# Editing a nanobody against a phosphate-binding protein

The target is the substrate-binding protein of a phosphate ABC transporter from Halomonadaceae, possibly one domain of it.

Target sequence: MRRMLTGGLLLLALFSFSSRGDELAVIVIANRTVQQSSLPLETLRAIFAMRQRTLPDGQAVHVFVLPDDHPVHEEFSKKILGVYPHQLRLAWDRAVFSGTGQAPNEVEDEAEMLESVASTPGSIGYIKQSSLNDQVRVLDIE

Starting nanobody: QVQLVESGGGLVQVGGSLRLSCVVSGSIFSTSLVGWYRQAPGKRREMVADINSNGSPIYAGSVKGRFTISRDNAKKTSYLQMNNVKPEDTGVYYCRLVNYFTYWGQGTQVTVSS

A model of the two together, with the target as the first chain:
């Protein structure tokens, strides 16, 4: 009996060894009281940088973020905000030390992100799309 | 280039059924949030259902128990099965895909006749 057919199946198994969750899209989420269904990309960048503290209709916006080293925060920062996490931290620290602004509210994980956004009027945050539940809205990026 | 094409809309009797399909061109389908929105004349576009890449659905309260969203990643297709339709289900149904940014289809008309 010839043993030549077993080697080909092992190569296919290696192809299923995909990267963890950085393949899944990160989405912006909002509390149900946020009236906008979408925001321009530059507006979202200004809000998450804490340079803009209101929505376009003048409503105060409350920002939640994950820790700097959280994989979802890294993807959000790079792909949506267009900055590295340390650059964003530096901007927040500068505003706080100069007395000209505030840091965003930090949550520990996506479960706390969802809970905080769901329970805080005027709030926004972000999650992997696989973590979405029915207590928050998706906020589209223009 | 990402394009979303809805099909399956049309006229359906109250209490009847209709199945909508959305075919997505592009490799991003499998990693994206996919959903269906609708807009009735004179009303804002509203969420009907979303389905994540794990196949976990979320429904608007008005459609729970009547509508089922599903996805086939191999076909890059999302389905909305509409059962026991009501007059208030009348509107243009839009496929939506979210992969960091949001993509919309052109819409397909659903009209529920009494």
């Amino acid at each position: 009996m010839r043993r030549m057919l077993t080697g080909g199946l092992l190569l296919l198994a290696l192809f299923s060894f995909s990267s963890r969750g950085d393949e899944l899209a990160v989405i912006v989420i909002a509390n149900r009281t946020v009236q906008q269904s979408s925001l321009p990309l530059e507006t979202l960048r200004a809000i998450f940088a804490m340079r803009q503290r209101t929505l376009p209709d003048g409503q105060a916006v409350h920002v939640f973020v994950l820790p700097d080293d959280h994989p979802v925060h890294e993807e959000f920062s790079k792909k949506i905000l267009g900055v590295y996490p340390h650059q964003l931290r530096l901007a927040w620290d500068r505003a706080v030390f100069s007395g000209t602004g505030q840091a965003p509210n930090e949550v520990e994980d996506e479960a706390e992100m969802l809970e905080s956004v769901a329970s805080t009027p005027g709030s926004i945050g972000y999650i992997k799309q696989s973590s979405l539940n029915d207590q928050v809205r998706v906020l589209d990026i223009e | 280039q990402v394009q979303l094409v809805e099909s399956g809309g049309g006229l359906v009797q109250v209490g009847g059924s209709l199945r909508l399909s959305c075919v997505v061109s592009g490799s991003i389908f499998s990693t994206s949030l996919v959903g269906w929105y609708r807009q009735a004349p004179g009303k804002r576009r509203e969420m009907v259902a979303d389905i994540n890449s794990n196949g976990s659905p979320i429904y608007a309260g008005s459609v729970k128990g009547r509508f089922t969203i599903s996805r086939d990643n191999a076909k890059k297709t999302s389905y909305l099965q509409m059962n026991n339709v009501k007059p208030e289900d009348t509107g243009v149904y839009y496929c939506r895909l979210v992969n960091y940014f949001t993509y919309w289809g052109q819409g397909t008309q659903v009209t529920v006749s009494s």

Numbering runs sequentially along each chain, without an antibody scheme. The site spans the target's Glu23–Ile27 stretch, helical residues Leu41, Lys79 and Ile80, the Gln129–Asp134 segment, and a strand bearing Asp140 and Ile141. All structures and binding outcomes here are predictions, with no measurements behind them.

Each mutant is compared with the parent sequence, the best design so far. Edited positions always belong to the binder.

## 1. Y100G

Think of Y100G as a predicted upgrade to binding. Tyr100 in CDR3 lies against the target's Ala25, Val26, Lys79 and Ile80, whereas glycine makes a backbone-to-backbone hydrogen bond with Val26. Removing the ring may let the main chains approach each other. The edit is carried forward.

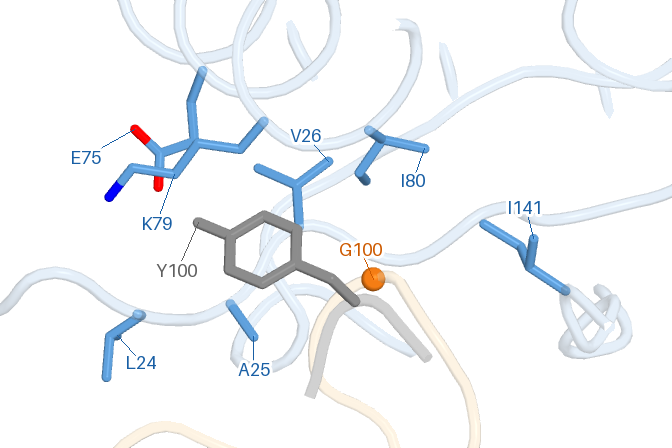
Y100G near the target's Ala25, Val26, Lys79 and Ile80, with the old side chain gray, the new orange and the target blue. Each close-up shows one of several predicted models, with close polar atoms joined by dashes; the text goes by what most predictions agree on, which may be fewer bonds.

## 2. S53Y/I58W/N99L

The computed outcome of S53Y/I58W/N99L is a large loss. In the parent sequence, CDR2's Ser53 hydrogen-bonds to the target's Gln129, Ile58 rests on Leu132–Asp134, and CDR3's Asn99 meets Ala25. The mutant has no reliable placement. Aromatic bulk may crowd CDR2, but no edit is isolated.

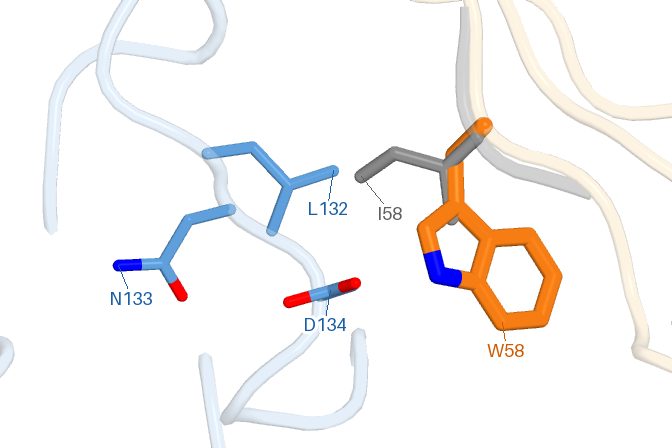
I58W beside the target's Leu132, Asn133 and Asp134, with the designs superimposed.

## 3. V98N

The V98N variant is expected to gain affinity. Asn98 in CDR3 keeps valine's contact with the target's Ile27 and adds a hydrogen bond to Asp140, plausibly because an amide can donate to that carboxylate. The binder's Phe101 also reaches Ile80, and its Thr102 bonds to the Ile141 backbone. V98N joins the parent sequence.

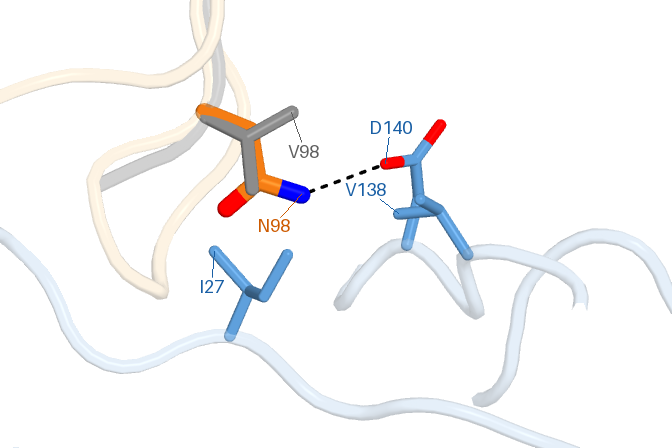
V98N among the target's Ile27, Val138 and Asp140.

## 4. R96L

Think of R96L as a major downgrade to predicted binding. Arg96 in CDR3 forms a salt bridge with the target's Asp140. Leucine, shorter and uncharged, finds no lasting partner, and the nanobody docks differently. The charge pair therefore appears to anchor the interface.

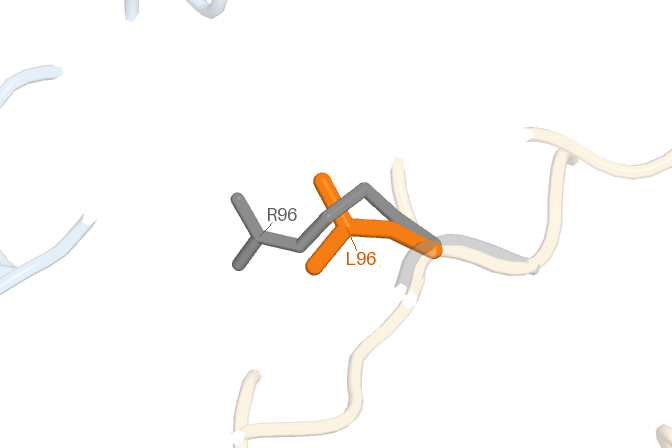
R96L with the designs superimposed and no target residue near enough to draw.

## 5. T31S/L33E/G100K

For T31S/L33E/G100K, the modelled outcome is a steep loss. In CDR1, the parent's Thr31 touches the target's Glu23 and Leu24, while Leu33 meets Gln129, Leu132 and Val138. The mutant's position is uncertain. Glutamate may suit that largely nonpolar patch poorly, or lysine may disrupt Gly100's bond to the target's Val26.

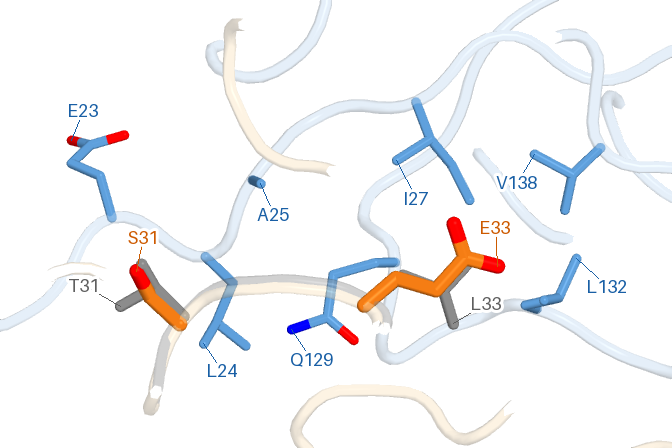
L33E and T31S near the target's Glu23, Leu24, Leu132 and Val138, with the designs superimposed.

## 6. L33Y/R96K/N98Y

The L33Y/R96K/N98Y variant is predicted to lose much of its affinity, and it has no dependable docking. The edits alter Leu33's nonpolar contact and replace both Arg96 and Asn98, partners of the target's Asp140. Lysine keeps the charge, but the accompanying tyrosines prevent judging it alone.

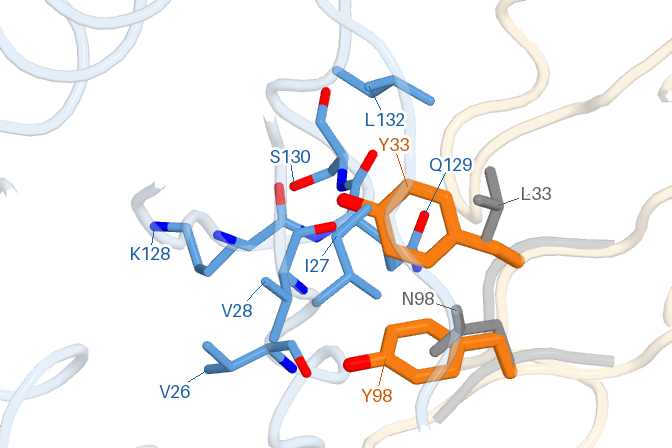
N98Y and L33Y near the target's Ile27, Gln129 and Leu132, with the designs superimposed.

## 7. F101Y

Think of F101Y as roughly neutral for predicted binding. Phe101 in CDR3 nestles against the target's Leu41, Ile80 and Ile141. Tyrosine gives up Ile141 but hydrogen-bonds to the Lys79 backbone, apparently an even trade. The parent sequence keeps phenylalanine.

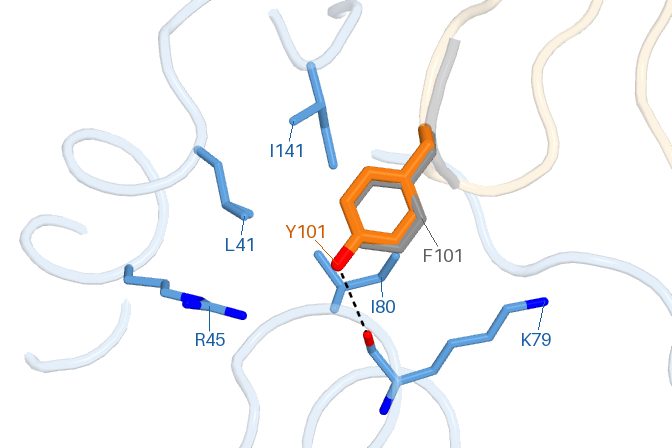
F101Y among the target's Leu41, Lys79, Ile80 and Ile141.

## 8. G55D/I58V/T102S

The computed outcome of G55D/I58V/T102S is an improvement. In CDR2, position 55 has no persistent contact before or after, and Val58 still covers the target's Leu132–Asp134. Ser102 in CDR3 keeps the hydrogen bond to Asp140 but drops the one to Ile141.

The binder's framework Tyr37 now also bonds to Asp140, and Arg96 packs against that aspartate. This closer fit may explain the gain, though no single edit can be credited. All three are carried forward.

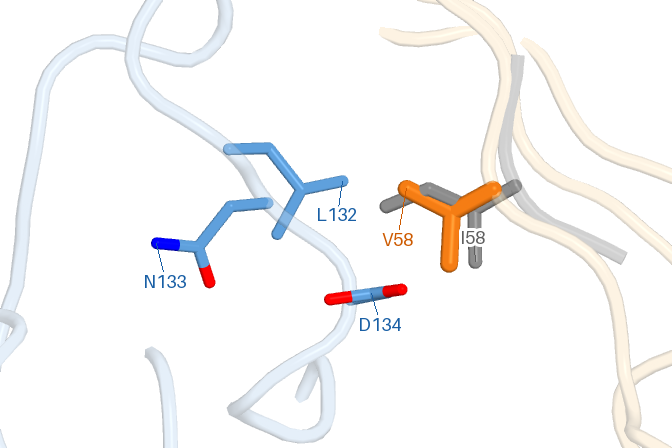
I58V against the target's Leu132, Asn133 and Asp134.

## 9. S30D/L33P/R96Y

The S30D/L33P/R96Y variant is expected to lose affinity sharply. The nanobody settles elsewhere: position 30 in CDR1 loses its faint touch on the target's Gln129, Pro33 moves from Leu132 and Val138 to Asp134, and Tyr96 meets Ser37. Losing the Asp140 salt bridge is a likely contributor, given R96L.

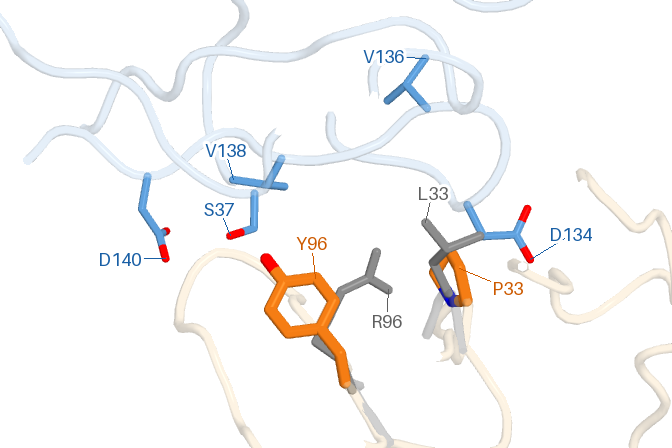
L33P and R96Y near the target's Ser37, Asp134 and Asp140, with the designs superimposed.

## 10. S32R

Think of S32R as a severe downgrade to modelled binding. Ser32 in CDR1 only grazes the target's Ala25 and Gln129, and arginine finds no stable partner. The nanobody shifts, and its Thr31 loses Glu23, Leu24 and the backbone bond to Ala25. A position with little contact may still have little room.

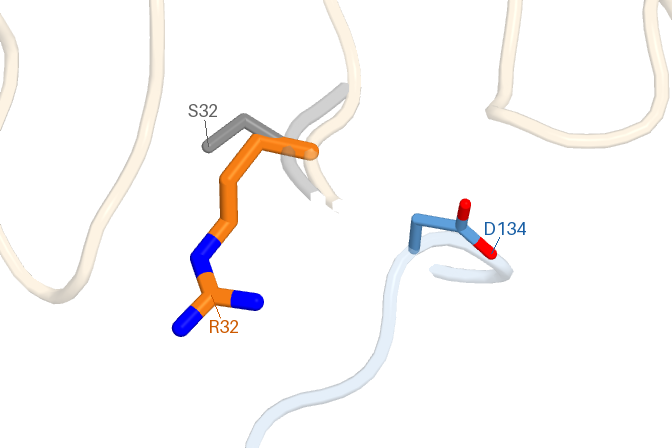
S32R near the target's Asp134, with the designs superimposed.

## 11. T31K/R96L/N98Q

The predicted outcome of T31K/R96L/N98Q is a loss. In a different docking, Lys31 leaves the target's Asp22–Ala25 stretch and brushes Asp134, Leu96 skims Arg137, and Gln98 bonds to the backbones of Val136 and Val138. These contacts apparently cannot replace those with Ala25 and Asp140.

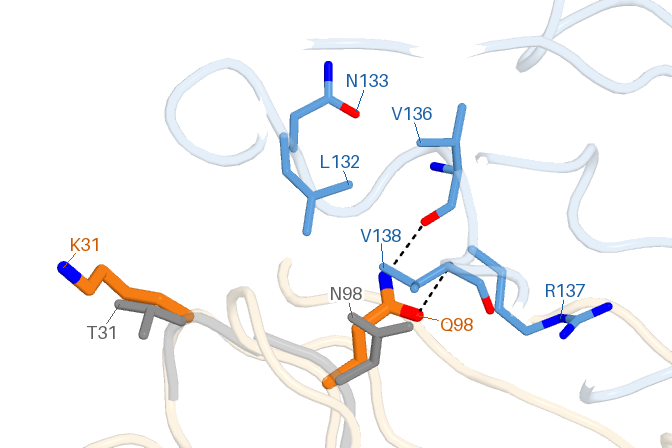
N98Q and T31K near the target's Val136, Arg137 and Val138, with the designs superimposed.

## 12. S53K

The S53K variant is predicted to lose affinity. Lysine keeps serine's backbone bond to the target's Gln129 but exchanges the side-chain hydrogen bond for packing. The binder's Leu33 gains a backbone bond to Gln129, yet Thr31 loses Glu23, Leu24 and Ala25. The longer side chain may nudge CDR1 out of place.

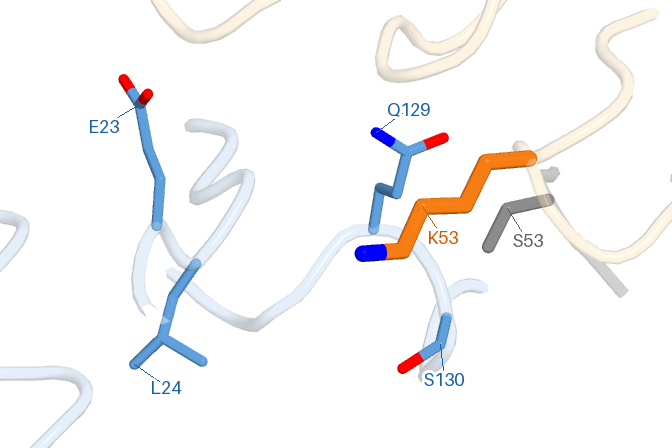
S53K near the target's Glu23, Leu24, Gln129 and Ser130.

## 13. S32G/L33F/S102D

Think of S32G/L33F/S102D as a large downgrade to expected binding. No trustworthy complex emerges, so the causes are tentative. Glycine may loosen CDR1, phenylalanine may overfill Leu33's place by the target's Leu132 and Val138, and aspartate may repel Asp140 where Ser102 bonds to it.

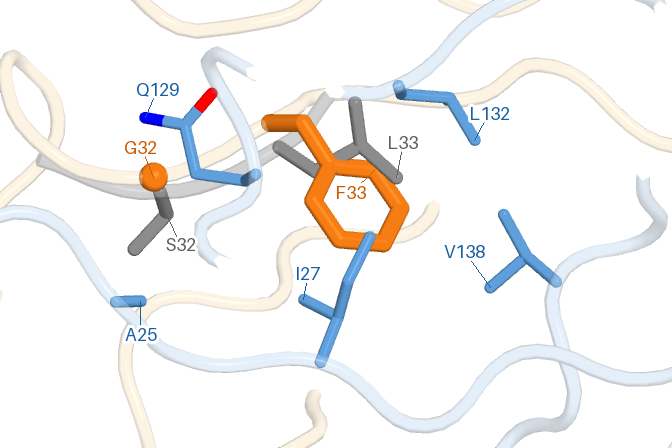
L33F and S32G near the target's Ala25, Gln129, Leu132 and Val138, with the designs superimposed.

## 14. V58H/N98I/G100M

The modelled outcome of V58H/N98I/G100M is a heavy loss, with no clear placement. Histidine changes the surface facing the target's Leu132–Asp134, and isoleucine cannot make Asn98's side-chain bond to Asp140. Methionine adds bulk where Gly100 by now only skirts Ala25–Ile27, Ile80 and Ile141. Any of these could contribute.

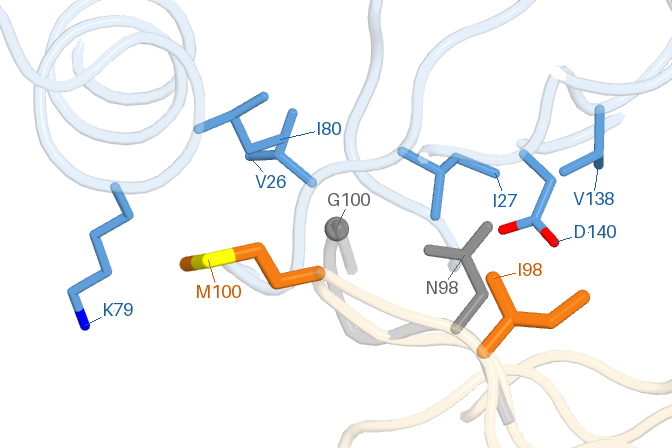
G100M and N98I near the target's Val26, Ile27, Ile80 and Asp140.

## 15. S32R/L33I/G100D

The S32R/L33I/G100D variant is expected to lose affinity. It docks differently, with the binder's Arg32 again unpartnered. Ile33 trades Leu132 and Val138 for the target's own Arg32 and Asp134, while Asp100 moves to Gln129. The contacts do not explain why this fares less badly than S32R alone.

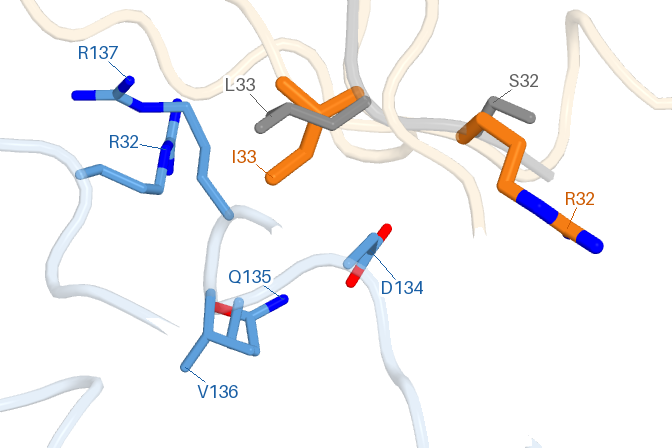
L33I and S32R near the target's Arg32 and Asp134, with the designs superimposed.

## The best design

Mutant 8 is the best overall, combining G55D/I58V/V98N/Y100G/T102S. Its interface is confidently modelled, and its predicted binding is far better than the starting nanobody's.

Final sequence: QVQLVESGGGLVQVGGSLRLSCVVSGSIFSTSLVGWYRQAPGKRREMVADINSNDSPVYAGSVKGRFTISRDNAKKTSYLQMNNVKPEDTGVYYCRLNNGFSYWGQGTQVTVSS

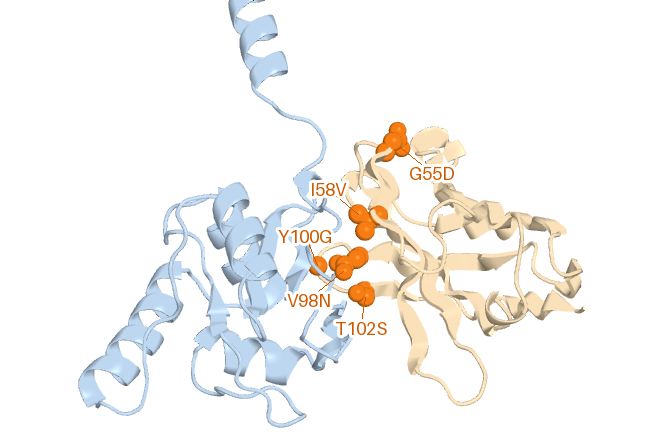
The final complex, with the target pale blue, the binder pale orange and the changed side chains as orange spheres.

## What this target wants

The predictions favor surrounding the target's Asp140 with a positive charge and hydrogen-bond donors, supplied here by the binder's Arg96, Asn98, Ser102 and Tyr37. They also favor glycine over tyrosine at binder position 100, and accept either phenylalanine or tyrosine at 101, against the target's Leu41 and Ile80.

Across the rest of the site, they favor compact side chains. The binder's Thr31 holds the backbone of the target's Ala25, with a small Ser32 beside it, while Asn52 and Ser53 hydrogen-bond to Ser130 and Gln129. Aliphatic Leu33 and Val58 cover the target's Leu132 region, although these positions are only ever edited in combination.

The predictions argue most directly against removing the charge at binder position 96, or placing long, basic side chains at 32 or 53. Less certainly, they discourage large rings at 33 or 58 and an acidic residue facing the target's Asp140.